# Antibody Fv substitutions against a bacterial DUF1508 protein

The target is a bacterial DUF1508 domain-containing protein: MSAKYEIFRSGHNSQYYFRLKAGNGEIILQSEGYQSKAGAQNGVGSVRQNSPYDHLYDRKTSSNGTPYFVLNATNGQIIGASQMYSSTSARDTGISSVKANGPTAPTVDLT

The starting binder is an antibody Fv: VH: EVQLVESGGGLVQPGGSLRLSCAASGFDIFLYWMHWVRQAPGKGLEWVAATKVFGGTTTYADSVKGRFTISADTSKNTAYLQMNSLRAEDTAVYYCAREDLRYEGGFAYWGQGTLVTVSS VL: DIQMTQSPSSLSASVGDRVTITCRASQSIDNYLAWYQQKPGKAPKLLIYSASTLQSGVPSRFSGSRSGTDFTLTISSLQPEDFATYYCQQYYSGYTFGQGTKVEIK

The site spans several target strands and loops, including His12 and Asn13, the stretch from Ile27 to Gly33, Tyr68, and Ile78 to Met84. At the start, heavy Asp28, Phe30 and Leu31 gather around target Tyr68, while heavy Trp33 and light Tyr95 lie against target His12.

Binder residues are labelled heavy or light, and unlabelled residues belong to the target. Numbering is sequential along each chain. All structures and binding effects here are predicted by computation, not measured in a laboratory.

Trial 1. If the starting binder is edited by heavy Leu101Tyr and Arg102Thr, it is predicted to bind the target far more strongly. Both original CDR-H3 residues only graze the surface. Heavy Tyr101 now packs against Ile27, Gln30, Ser82 and Gln83, and hydrogen-bonds to the backbone of Ala81 and Gln83, while its own backbone bonds to Gln30. Heavy Thr102 rests on Ile27. A ring tipped with a hydroxyl seems suited to this partly polar patch, though the trial cannot divide the credit between the substitutions. Both are kept, giving the current lead.

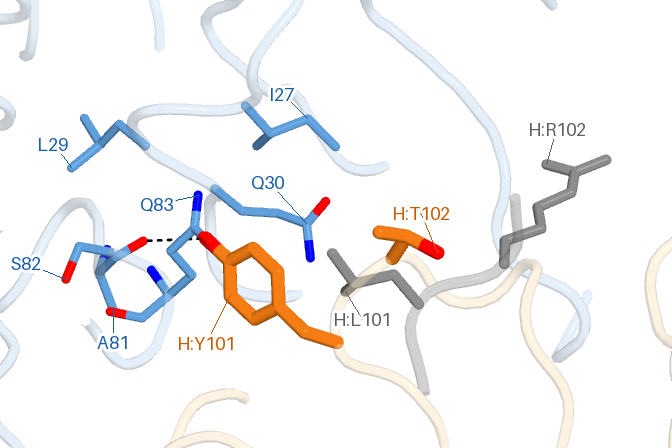
Heavy Leu101Tyr and Arg102Thr near target Ile27, Gln30 and Gln83, with the old binder laid onto the new pose, old side chains gray, new ones orange and target residues blue. Dashes in these pictures mark polar contacts in a single prediction; the text goes by what most predictions agree on, which may be fewer bonds.

Trial 2. If the binder takes on heavy Phe54Leu, its engagement with the target is expected to be impaired. In CDR-H2, heavy Phe54 covers Ser31, Glu32, Ile78, Gly80 and Ala81, whereas leucine reaches only Glu32 and Ile78. Small residues leave backbone exposed, and a flat ring probably covers such a surface better than a branched side chain. The phenylalanine stays.

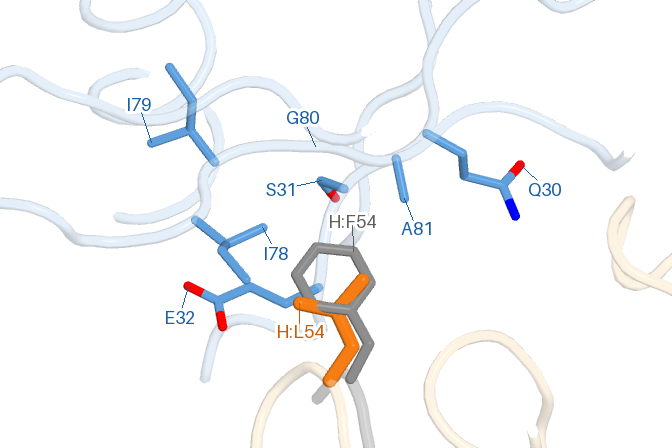
Heavy Phe54Leu beside target Ser31, Glu32, Ile78, Gly80 and Ala81.

Trial 3. The heavy Glu99Ala variant is predicted to bind far worse than the current lead. Heavy Glu99, in CDR-H3, only brushes His12, and the alanine variant cannot be placed reliably on the target. So slight a contact does not explain so large a loss, although the carboxylate may help organise the loop. The substitution is dropped.

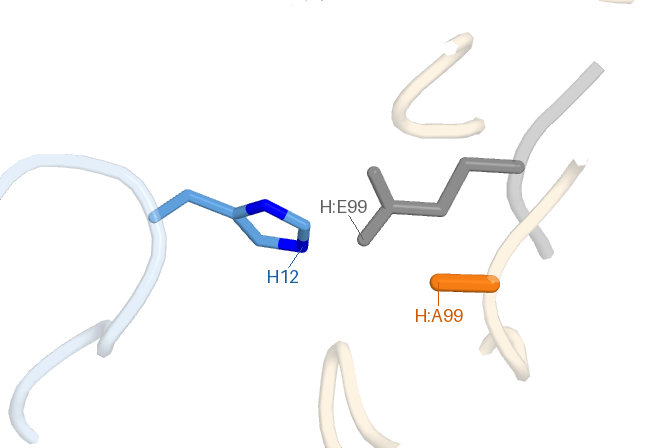
Heavy Glu99Ala near target His12.

Trial 4. With heavy Leu31Val, the modelled hold on the target tightens. This CDR-H1 position keeps its packing against Tyr68 and Met84 and adds Ala81, and the backbone of heavy Gly26 gains a hydrogen bond to Thr66. The shorter side chain may let the loop settle closer while remaining hydrophobic. Heavy Val31 joins the current lead.

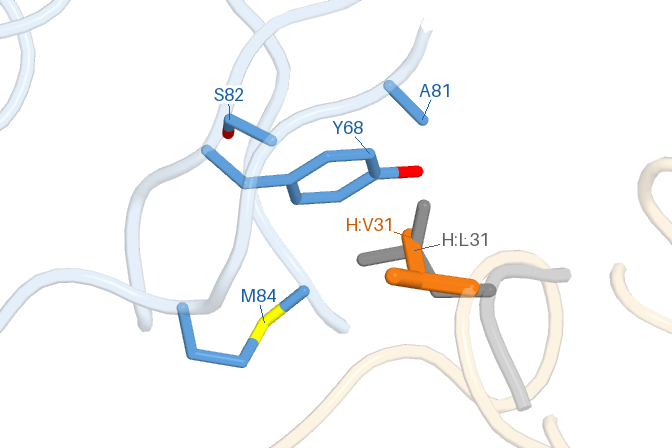
Heavy Leu31Val among target Tyr68, Ala81, Ser82 and Met84.

Trial 5. Heavy Trp33Met versus the current lead: the predicted advantage in binding goes to the lead. The CDR-H1 tryptophan lies against His12, which methionine hardly reaches. A flexible chain is probably a poor replacement for a broad, rigid ring beside the histidine. Heavy Trp33 is retained.

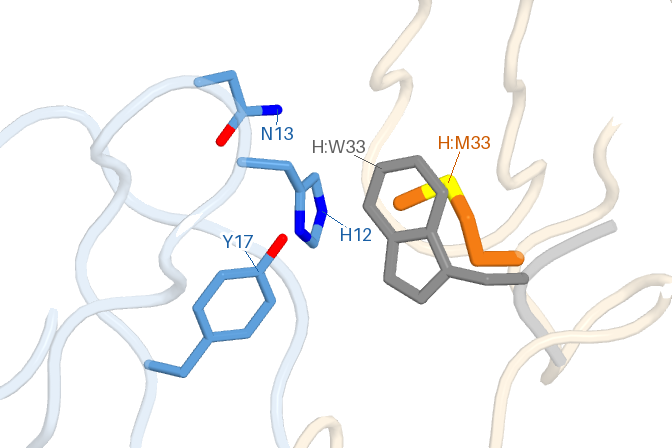
Heavy Trp33Met with target His12, Asn13 and Tyr17.

Trial 6. Under heavy Tyr101Leu, interaction with the target is computed to be strongly disfavoured. Leucine keeps only the packing against Gln83, giving up Ile27, Gln30, Ser82 and every hydrogen bond at this position. The bond from heavy Gly26 to Thr66 also goes. Because heavy Thr102 remains, this reversal shows that the tyrosine matters in its own right, while leaving the threonine's contribution open. Heavy Tyr101 stays.

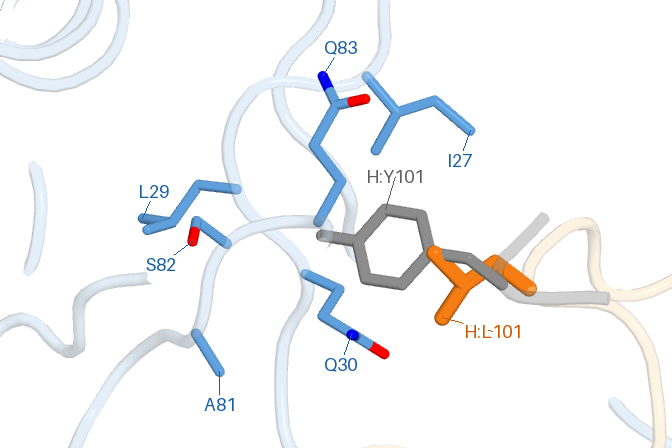
Heavy Tyr101Leu beside target Ile27, Gln30, Ser82 and Gln83.

Trial 7. If the current lead is edited by heavy Tyr32Trp, it is predicted to bind far less strongly. Heavy Tyr32, in CDR-H1, packs against Met84 and hydrogen-bonds to its backbone. The variant yields no dependable pose, so its contacts are unknown. Tryptophan is bulkier and lacks the hydroxyl, and either difference could be responsible. The lead is unchanged.

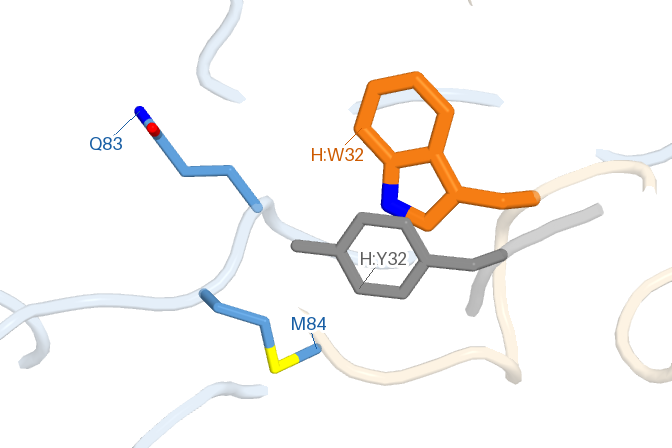
Heavy Tyr32Trp next to target Gln83 and Met84.

Trial 8. If the binder takes on heavy Tyr103Phe, its engagement is expected to be enhanced. The CDR-H3 ring still meets Phe8, His12, Tyr17 and Gln30, and now touches Ser10 too. The tyrosine makes no hydrogen bond to the target, so removing its hydroxyl may avoid burying an unpaired polar group in a largely aromatic patch. Heavy Phe103 is carried forward.

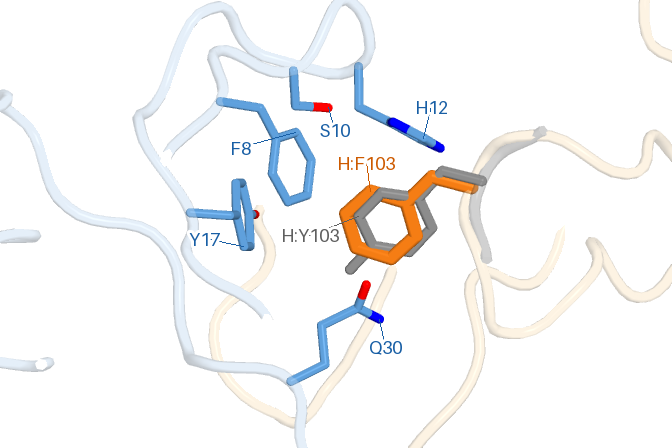
Heavy Tyr103Phe among target Phe8, Ser10, His12, Tyr17 and Gln30.

Trial 9. The heavy Tyr101Asn variant is predicted to bind far worse. Asparagine packs only against Gln30 and makes none of the tyrosine's hydrogen bonds. Heavy Gly26 loses Thr66, and heavy Phe27 and Val31 lose Met84. Light Tyr92 gains a backbone bond with Gly11, and heavy Glu104 gains a salt bridge to Lys21 but comes near the like charge of Glu6. Polarity without the ring's reach appears insufficient, and the substitution is set aside.

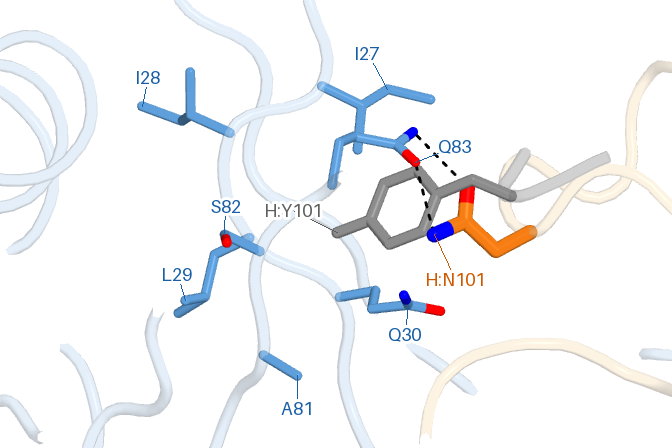
Heavy Tyr101Asn with target Ile27, Gln30, Ala81 and Gln83.

Trial 10. With heavy Phe54Arg, the modelled hold loosens sharply. The phenylalanine spans the surface from Ser31 and Glu32 across to Ile78, Gly80 and Ala81, while the arginine variant has no trustworthy placement. Despite the nearby acidic Glu32, a flexible, charged side chain seems ill suited to replacing the ring. Heavy Phe54 remains.

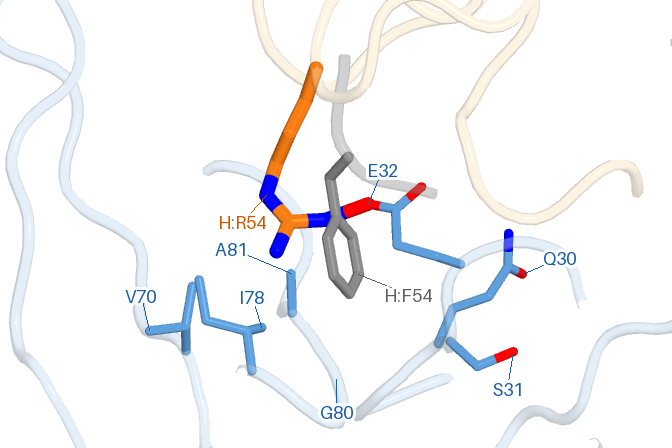
Heavy Phe54Arg near target Ser31, Glu32, Val70, Ile78 and Gly80.

Trial 11. Heavy Gly26Ser versus the current lead: predicted binding is roughly a tie. Serine keeps this CDR-H1 position's backbone bond to Thr66 and adds hydrogen bonds with Ser63 and Asn64. Meanwhile, heavy Trp33 gains packing against Asn13 but loses a hydrogen bond to His12. The changes may cancel, or the new bonds may merely replace bonds to water. The lead keeps glycine.

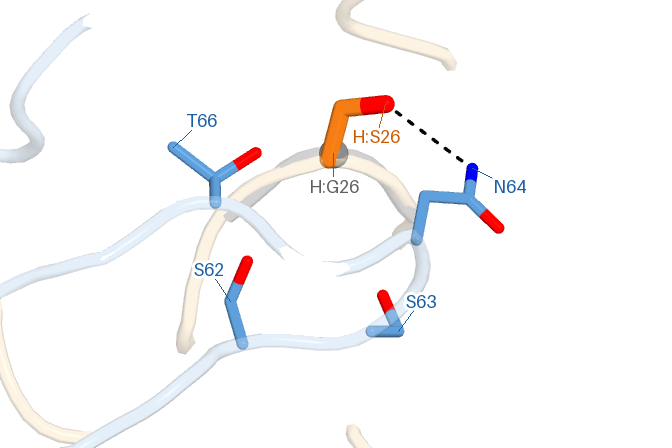
Heavy Gly26Ser beside target Ser62, Ser63, Asn64 and Thr66.

Trial 12. Under heavy Trp33Tyr and Phe54His together, interaction is computed to be strongly disfavoured. Heavy Tyr33 still lies against His12 but hydrogen-bonds to Gln15 and Tyr17 instead. Heavy His54 keeps Glu32, Ile78 and Gly80 while losing Ser31 and Ala81. Among other shifts, heavy Tyr32 loses its bond to Met84, and heavy Thr57 its bond to Asn13. Smaller, more polar rings may fit less well, but neither substitution can be blamed alone. Neither is kept.

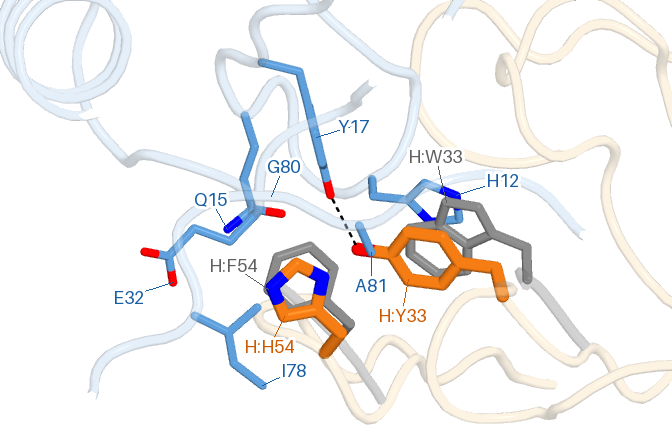
Heavy Trp33Tyr and Phe54His with target His12, Gln15, Tyr17, Glu32, Ile78 and Gly80.

Trial 13. If the current lead is edited by heavy Glu99Asp, it is predicted to bind far less strongly. In this lead, heavy Glu99 packs against His12 and hydrogen-bonds to it. Aspartate, one carbon shorter, makes no lasting target contact. Heavy Tyr32 and Trp33 lose hydrogen bonds and heavy Tyr101 loses Ile27, although heavy Val31 and Lys52 gain bonds to Gln30. Together with the alanine result, this suggests that the position needs glutamate's reach and that charge alone is not enough. Glutamate stays.

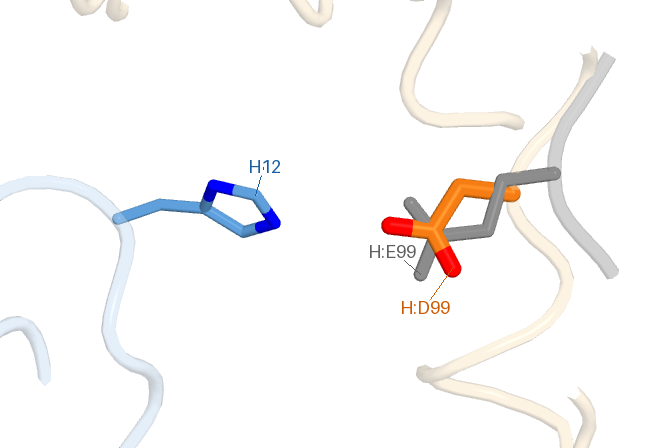
Heavy Glu99Asp near target His12.

Trial 14. If the binder takes on heavy Glu104Lys, its engagement is expected to be severely impaired. The CDR-H3 glutamate forms a salt bridge with Arg19, whereas lysine finds no stable partner on the target. Heavy Tyr32 also loses its bond to Met84. Reversing the charge removes an attraction and may add repulsion, which plausibly explains the loss. The substitution is dropped.

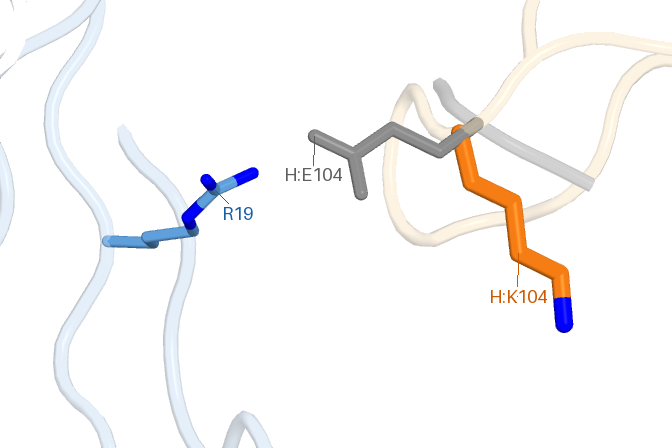
Heavy Glu104Lys beside target Arg19.

Trial 15. The heavy Phe54Leu variant, now made from the current lead, is predicted to bind far worse. Of the ring's partners, leucine retains only Ile78. Heavy Val31 also loses Met84, and heavy Thr57 its bond to Asn13. The penalty exceeds that in trial 2, perhaps because neighbouring contacts now depend more on the ring. Phenylalanine is kept.

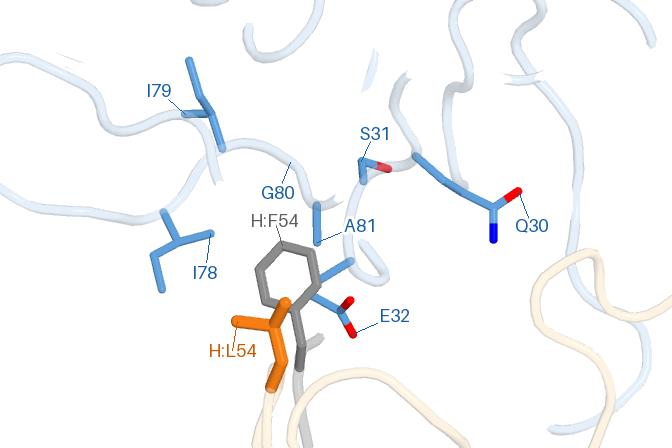
Heavy Phe54Leu among target Ser31, Glu32, Ile78, Gly80 and Ala81.

The best design is the lead from trial 8, carrying heavy Leu31Val, Leu101Tyr, Arg102Thr and Tyr103Phe. It is predicted to bind far better than the starting binder, and its interface is modelled with confidence.

Final sequence: VH: EVQLVESGGGLVQPGGSLRLSCAASGFDIFVYWMHWVRQAPGKGLEWVAATKVFGGTTTYADSVKGRFTISADTSKNTAYLQMNSLRAEDTAVYYCAREDYTFEGGFAYWGQGTLVTVSS VL: DIQMTQSPSSLSASVGDRVTITCRASQSIDNYLAWYQQKPGKAPKLLIYSASTLQSGVPSRFSGSRSGTDFTLTISSLQPEDFATYYCQQYYSGYTFGQGTKVEIK

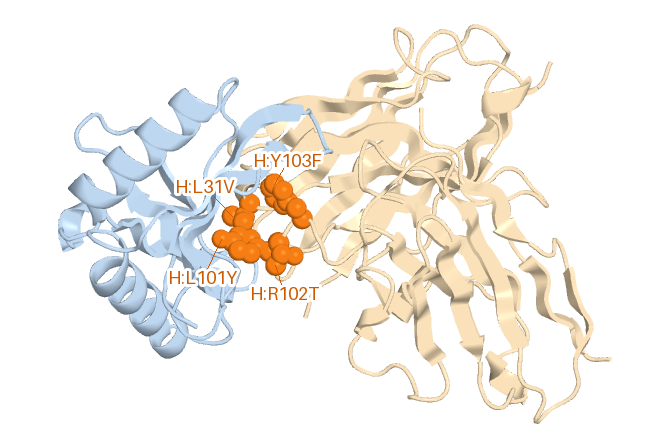
The whole final complex, with the target pale blue, the binder pale orange and the side chains that differ from the start as orange spheres.

The predictions favour an interface carried by heavy-chain aromatics, each matched to its patch. Heavy Tyr101 supplies both packing and hydrogen bonds around Gln30 and Ala81 to Gln83. Plain phenyl rings suit heavy 54, over Ile78 and Gly80, and heavy 103, beside Phe8 and Tyr17. Heavy Tyr32 and a compact, hydrophobic heavy Val31 suit the Met84 region.

They also favour keeping His12 surrounded by heavy Trp33 and a full-length heavy Glu99, and pairing Arg19 with an acidic heavy 104. Light Gly94 and Tyr95 contact the His12 loop too, but their contribution is untested. The changes to avoid, on these predictions, are replacing the rings with non-aromatic side chains, enlarging heavy 32, shortening heavy 99 and putting positive charge at heavy 54 or 104. Extra hydrogen bonds to Ser63 and Asn64 bring no clear predicted gain.